# Designing a nanobody against a PepSY domain-containing protein

Target, a PepSY domain-containing protein from Gammaproteobacteria: MVNKSILLSFLIFTGSFLWAAENKAACENISKAQAVSIAQSAIKGKALSASRSKRGDTVVYRVKVLLENGRVRTILVDGCKGQVIKVD

Starting nanobody, numbered sequentially along the chain: QVQLVESGGGLVQAGGSLRLSCAASGRTFSDKGVGWFRQAPGKERDIVAAISWDGSNTYYADSVKGRFTISRDNAKNTVYLQMNSLKPEDTAVYYCNATPDGDDSENGFDSWGQGTQVTVSS

The predicted pose of the binder on its target:
Amino acid sequence: MVNKSILLSFLIFTGSFLWAAENKAACENISKAQAVSIAQSAIKGKALSASRSKRGDTVVYRVKVLLENGRVRTILVDGCKGQVIKVD
Amino acid sequence: QVQLVESGGGLVQAGGSLRLSCAASGRTFSDKGVGWFRQAPGKERDIVAAISWDGSNTYYADSVKGRFTISRDNAKNTVYLQMNSLKPEDTAVYYCNATPDGDDSENGFDSWGQGTQVTVSS
Repeated sequence: MVNKSILLSFLIFTGSFLWAAENKAACENISKAQAVSIAQSAIKGKALSASRSKRGDTVVYRVKVLLENGRVRTILVDGCKGQVIKVD
Repeated sequence: QVQLVESGGGLVQAGGSLRLSCAASGRTFSDKGVGWFRQAPGKERDIVAAISWDGSNTYYADSVKGRFTISRDNAKNTVYLQMNSLKPEDTAVYYCNATPDGDDSENGFDSWGQGTQVTVSS
């Protein structure tokens, strides 16, 4: 008796593999405006500047935020995942 | 750090107006935030207003809200502070400064020029 479950599992696995590979190659970086919004949510203050630098196929945003005490902090935002990497 | 030069200060009567200018020599600063600060004799230097690189985000100290307006003209590499309804307590040396380069943020603004004196007579 031929096991149909083995054939279905193989087809599902190959389809999932191809789909995952294509998704990994297609990172849509967030905008500067989105990065500024993320940084301002992470720390109370006013964003004054933002710059981007390349990291392979993604970018990192460096957002300078003015705090209430007059100091400027740098917040690093991952351009692909839209997550704070570091607050310097 | 970009060094900026302040100008436009002077003596004005209470209720008067002045426009301060903040310009860089040599390097552009159109990608940087700019803050205006003031220091009266015997007092700490305090932030007055700030503007983001593209002008979309501004900050004003409570003592100047509604009276002062910060703006920028990136084509002229210049930032302005329009000061209206001036009061004697606005008397100070005014300074502008830009956000620091790089990823480090040890101390916000730390490259100060000579400033421009604003004196408001009662």

Every structure and outcome here is a computed prediction, and none has been checked by experiment.

## Candidate 1

What do P100Q and D101S do in the binder's CDR3?

Result: Predicted affinity rises, and this candidate becomes the parent sequence. Both old residues only graze target K64. Q100 brushes target S49 and K64, while S101 makes no lasting contact. Such light contacts explain neither the gain nor which mutation supplies it.

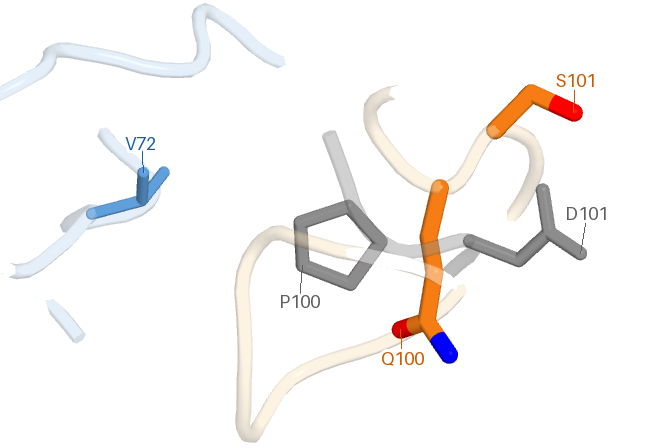
P100Q and D101S near target V72, with old side chains gray, new ones orange and target residues blue. Each close-up shows one of several predicted models, with close polar atoms joined by dashes; the discussion ignores those that don't recur across predictions.

## Candidate 2

How does the binder fare with I51V in CDR2 plus N107I and F109Y in CDR3?

Result: Computed binding goes down, so the parent sequence stays. Position 51 skims target L48 either way, and position 107 trades a faint contact with target K64 for one with V72. Binder N57 gains packing against target K46, but Y109 loses the contact F109 had with target V72. That hydrophobic loss is a plausible cause, though it is not tested separately.

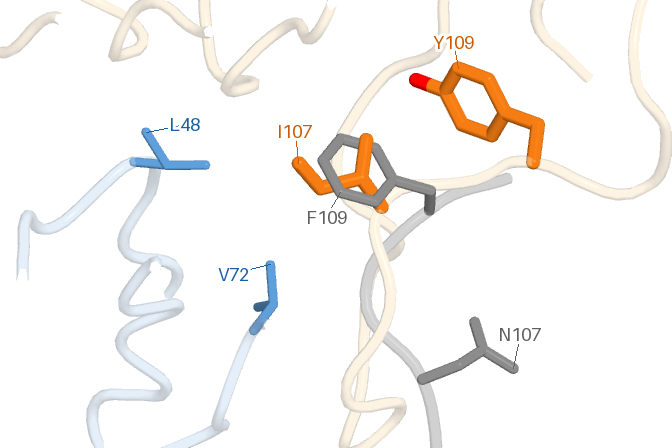
F109Y and N107I with target L48 and V72, the old binder overlaid on the new pose.

## Candidate 3

What happens when T99V replaces a CDR3 hydroxyl with a methyl group?

Result: The candidate scores below the parent sequence and is dropped. T99 rests against target L48 and K64 and hydrogen-bonds to S49. Valine touches all three but cannot make that bond. Binder W53 also loses contact with target V36, and binder T58 loses its backbone hydrogen bond to target K46. These losses may together account for the fall in this setting.

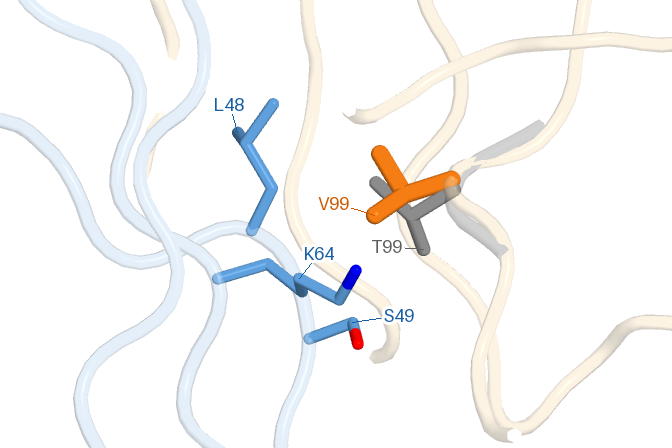
T99V beside target L48, S49 and K64.

## Candidate 4

What follows from removing two CDR3 negative charges with D103V and E106Q?

Result: Predicted affinity falls sharply, and neither mutation is kept. In the parent sequence, D103 forms salt bridges with target R55 and R62, whereas V103 has no stable contact. Position 106 has none before or after. The lost charge pairing is the likelier cause, and new packing of binder N57 on target K46 does not make up for it.

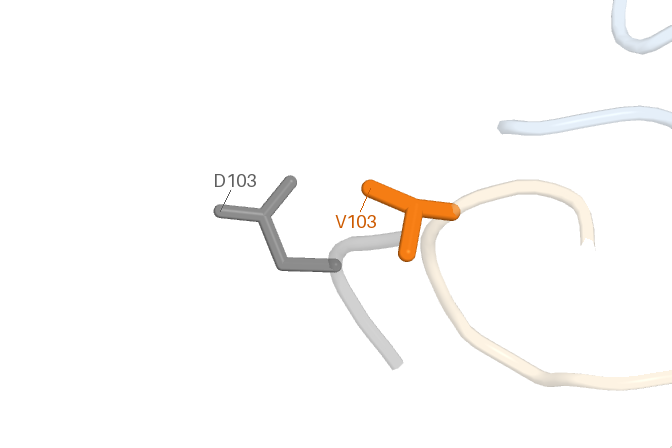
D103V, the old binder overlaid on the new pose, with no target residue near enough to draw.

## Candidate 5

How do Y59G in CDR2 and D103Y in CDR3 affect the complex?

Result: The candidate is predicted to bind far worse and is discarded. It cannot be placed reliably on the target, so its contacts are unknown. Glycine removes the ring lying against target L66, and tyrosine removes the charge paired with target R55 and R62. Either loss could be responsible.

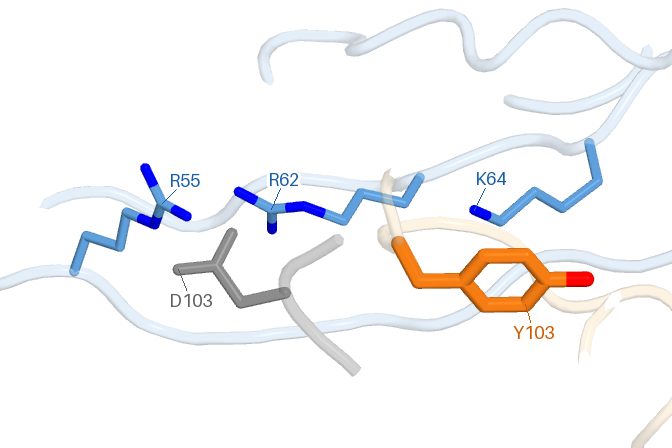
D103Y overlaid on the earlier pose, with target R55, R62 and K64.

## Candidate 6

What is the effect of K32T in the binder's CDR1?

Result: Computed binding goes down, leaving the parent sequence in place. The lysine lightly touches target L48 and S49, and the threonine only L48. Elsewhere, binder W53 loses target V36, and binder N57 loses its hydrogen bond to target Q40. New contacts join binder N57 to target K46 and the binder G102 backbone to target S51. The cost may therefore be indirect, through a shift away from the helix bearing V36 and Q40.

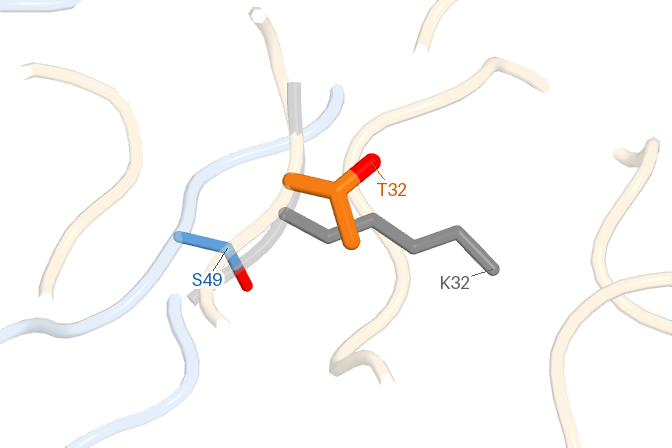
K32T next to target S49.

## Candidate 7

What does Y59K do on its own in CDR2?

Result: Predicted affinity drops steeply, and the mutation is rejected. Y59 covers L66 on a target strand, but with lysine no dependable binding pose emerges. Because nothing else changes, this points to position 59 as an anchor. A flexible, charged chain is probably a poor replacement for a flat ring against leucine.

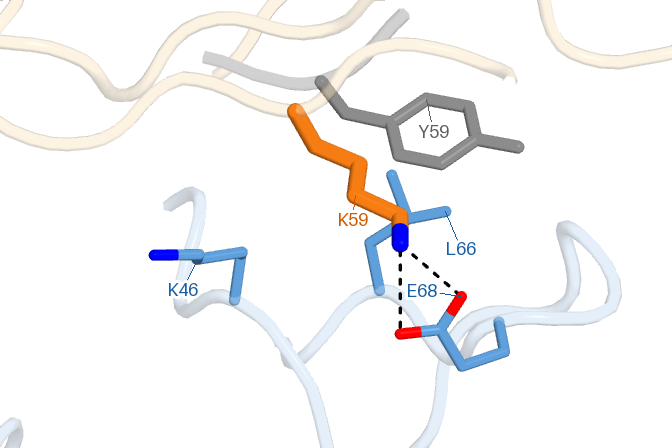
Y59K with target K46, L66 and E68.

## Candidate 8

How does the binder respond to F109R in CDR3?

Result: It scores far below the parent sequence, which is retained. F109 sits against target V72, while the arginine candidate has no trustworthy pose. A positive charge likely suits this hydrophobic spot badly, particularly on a face already rich in lysine and arginine.

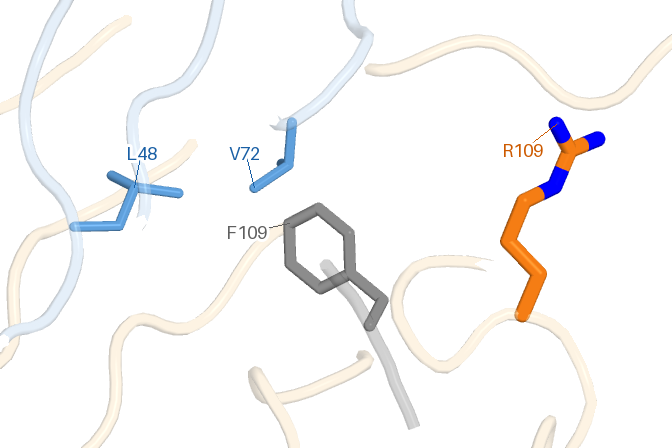
F109R overlaid on the earlier pose, with target L48 and V72.

## Candidate 9

What about F109W at the same position?

Result: Computed binding goes up, making this the new parent sequence. Tryptophan keeps the contact with target V72, reaches L48 and hydrogen-bonds to the G70 backbone. The indole seems to suit the site by offering both a broad nonpolar face and an NH donor.

Nearby, binder T99 now meets target V72, the binder Q100 backbone bonds to target K64, and binder N107 pairs backbone to backbone with target V72. Binder W53 loses target V36, so that contact appears dispensable.

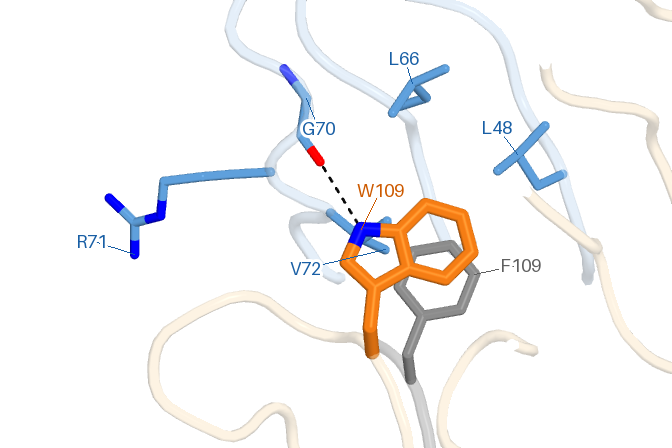
F109W among target L48, L66, G70, R71 and V72.

## Candidate 10

What comes of lengthening an acidic CDR3 side chain with D104E?

Result: Predicted affinity is essentially unchanged, and the parent sequence stays. D104 forms a salt bridge with target K64, lies against R73 and hydrogen-bonds to the side chain and backbone of T74. E104 holds none of these steadily. The contacts do not explain the level outcome, and they warn that a well-connected residue in one model need not be essential.

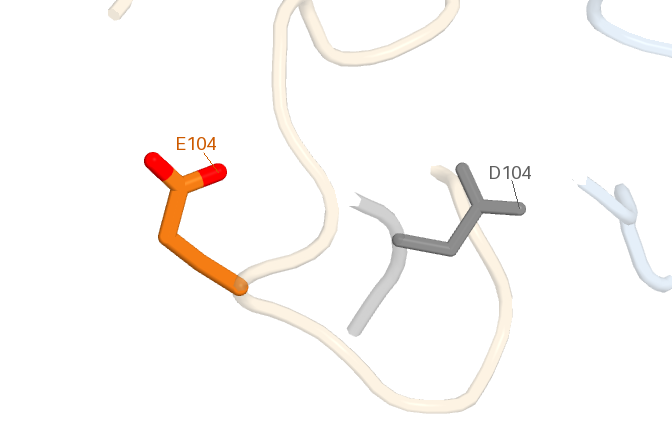
D104E, the old binder overlaid on the new pose, with no target residue within drawing range.

## Candidate 11

Does S105A in CDR3 make a difference?

Result: The candidate scores about level with the parent sequence and is not adopted. Neither serine nor alanine has a persistent target contact here, so the hydroxyl probably contributes little.

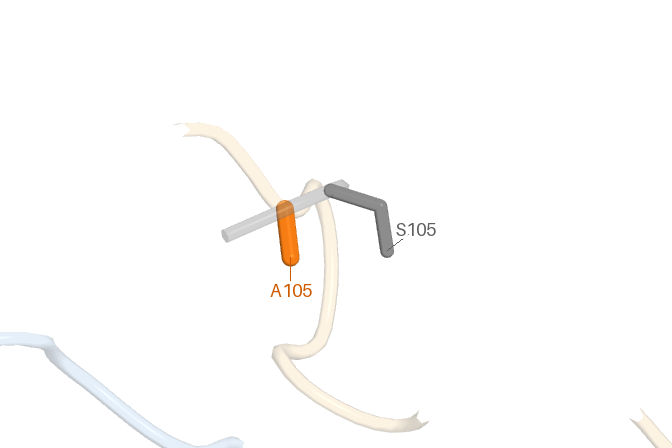
S105A, with no target residue close enough to show.

## Candidate 12

What happens with S52D in CDR2 and E106M in CDR3?

Result: Computed binding goes down a long way, and both are discarded. D52 lies against target L48 as the serine does, but puts a charge beside a hydrophobic side chain, which is probably costly. M106 loses the backbone hydrogen bond that E106 makes to target R71 in this parent sequence. Binder W53 regains target V36. Either mutation could drive the decline.

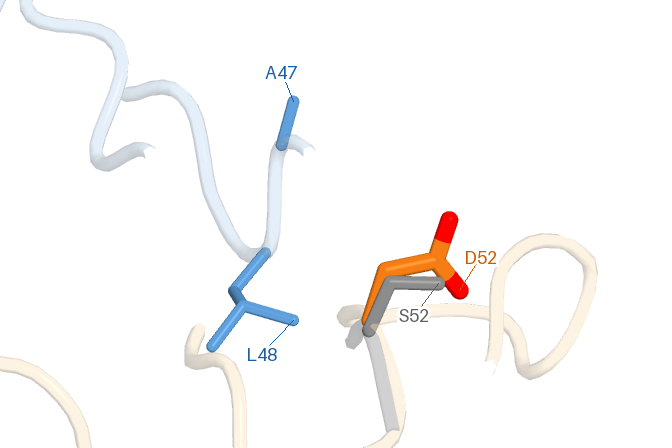
S52D beside target A47 and L48.

## Candidate 13

How do K32Q in CDR1 and Y59W in CDR2 perform together?

Result: The pair is predicted to bind worse and is not carried forward. Q32 keeps the light contacts with target L48 and S49, and W59 still covers target L66, consistent with an aromatic ring fitting there. Binder W53 regains target V36, but binder T99 loses target V72 and binder E106 loses its bond to target R71. A loosened CDR3 may be the cause, with neither mutation singled out.

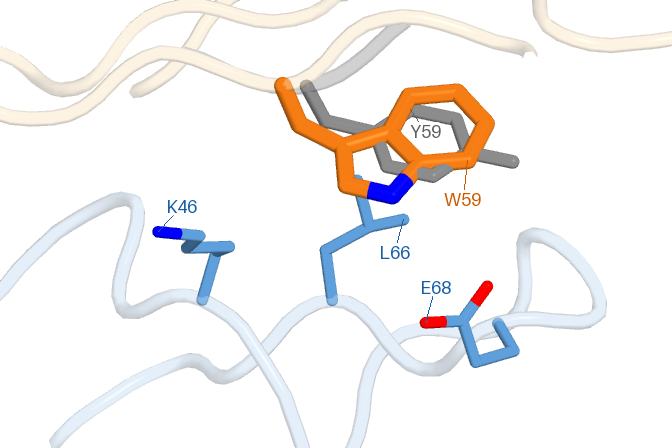
Y59W with target K46, L66 and E68.

## Candidate 14

What do G33K in CDR1, Y59D in CDR2 and S101E in CDR3 do?

Result: Predicted affinity falls heavily, so the parent sequence stands. No reliable pose is found. G33 pairs its backbone with target L48, and a lysine may crowd that close approach. Aspartate removes the ring from target L66 and brings a like charge toward target E68. S101 only grazes target K64, making it a weaker suspect, though the three effects cannot be separated.

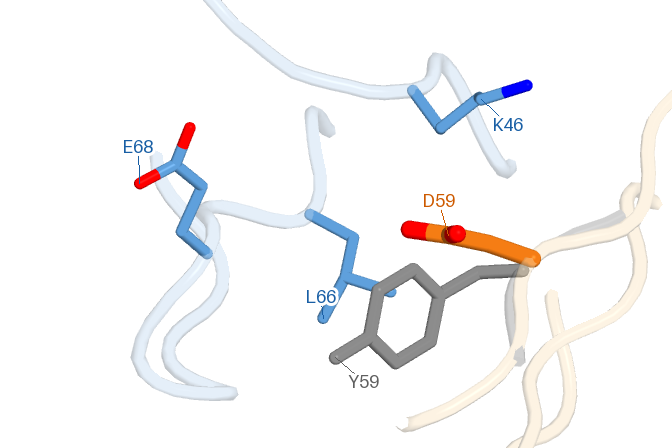
Y59D overlaid on the earlier pose, with target K46, L66 and E68.

## Candidate 15

What is the outcome of K32R in CDR1 with T99V and E106P in CDR3?

Result: The candidate scores above the parent sequence and replaces it. R32 just brushes target L48. V99 gives up the hydrogen bond to target S49 but stays against L48, K64 and V72. P106 preserves the backbone bond to target R71 and may stiffen the loop. Binder D103 gains a salt bridge to target K64 and a hydrogen bond to T74, while binder T58 loses its bond to target K46.

T99V alone lowered predicted affinity in candidate 3, before W109 was present. Valine may fit better in these new surroundings, or the other mutations may outweigh its cost.

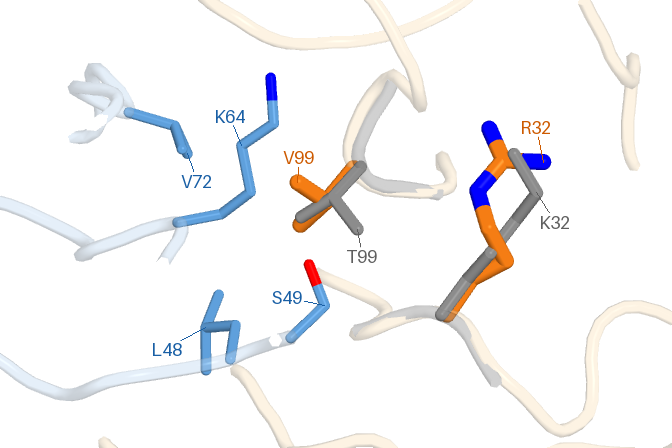
T99V and K32R with target L48, S49, K64 and V72.

## Candidate 16

What does adding a branched side chain through G108I do in CDR3?

Result: The candidate is predicted to bind much worse and is set aside. Isoleucine presses against target V72, which glycine hardly touches, and binder Y59 and V99 gain contacts with target E68 and S49, respectively. However, binder V99 loses target V72, framework I47 loses target G70, and binder W53 loses its backbone bond to target L48. The added bulk appears to displace more valuable contacts.

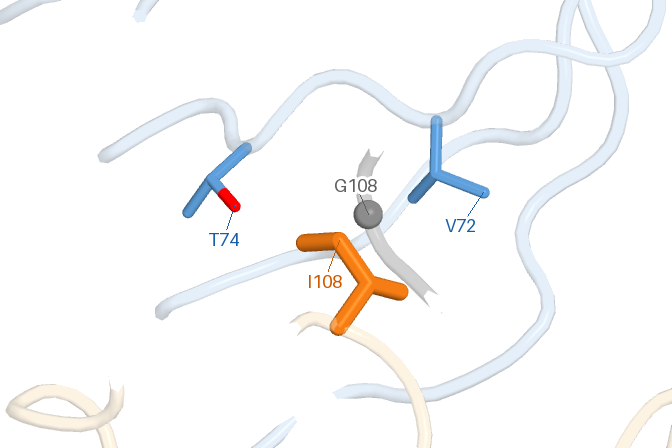
G108I beside target V72 and T74.

## Candidate 17

How does the binder fare with G33R in CDR1 and Q100V in CDR3?

Result: Computed binding goes down sharply, and the parent sequence is kept. No credible pose remains to inspect. Q100 only skims target K64, whereas G33 makes the backbone bond to target L48. Crowding by arginine is the more plausible explanation, echoing G33K, but neither substitution at position 33 is tested alone.

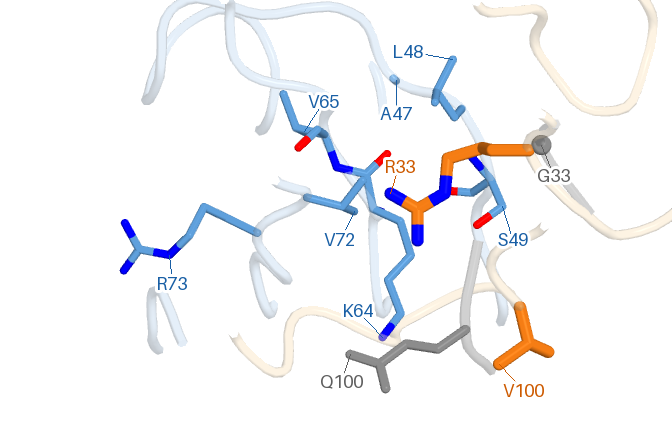
G33R and Q100V overlaid on the earlier pose, with target A47, L48, S49, K64, V65, V72 and R73.

## The best design and what the target wants

Candidate 15 is the best overall, carrying K32R, T99V, P100Q, D101S, E106P and F109W. It is predicted to bind far better than the starting nanobody, with a confidently modelled interface.

Final sequence: QVQLVESGGGLVQAGGSLRLSCAASGRTFSDRGVGWFRQAPGKERDIVAAISWDGSNTYYADSVKGRFTISRDNAKNTVYLQMNSLKPEDTAVYYCNAVQSGDDSPNGWDSWGQGTQVTVSS

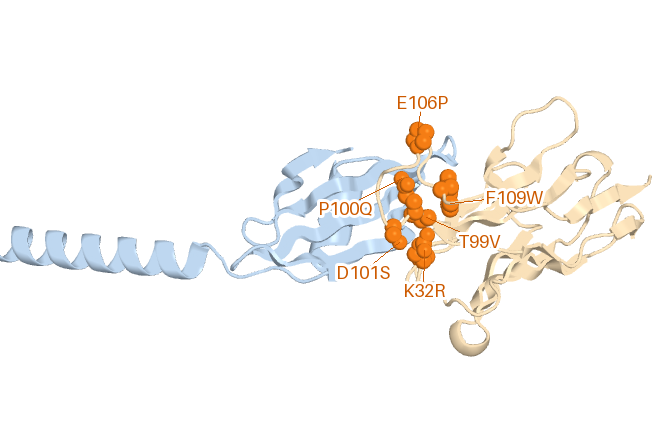
The final complex, with the target pale blue, the binder pale orange and side chains that differ from the start as orange spheres.

The predictions favor a binder that covers the hydrophobic strand residues L48, L66 and V72 of the target. Binder A50, S52, W53, V99 and W109 surround L48, with V99 and W109 also meeting V72, while binder I47 and Y59 cover L66. The clearest preferences, each backed by a single mutation, are tyrosine over lysine at binder position 59, tryptophan at 109 and glycine over isoleucine at 108.

Polar contacts frame this patch. Binder G33 and W53 make backbone bonds to target L48, binder P106 and N107 do so to target R71 and V72, and binder N57 bonds to target Q40 and A47. An acidic residue at binder position 103 appears favored, pairing with target R62 and K64 despite the nearby like charge of target D88. Long, basic side chains feature at binder position 32 in every parent sequence, while positions 104 and 105 tolerate conservative changes.

The predictions argue against charges at binder positions 59 and 109 and bulk at 108. Less certainly, since these mutations come only in combinations, they also discourage a charge at 52, large side chains at 33 and loss of the acid at 103.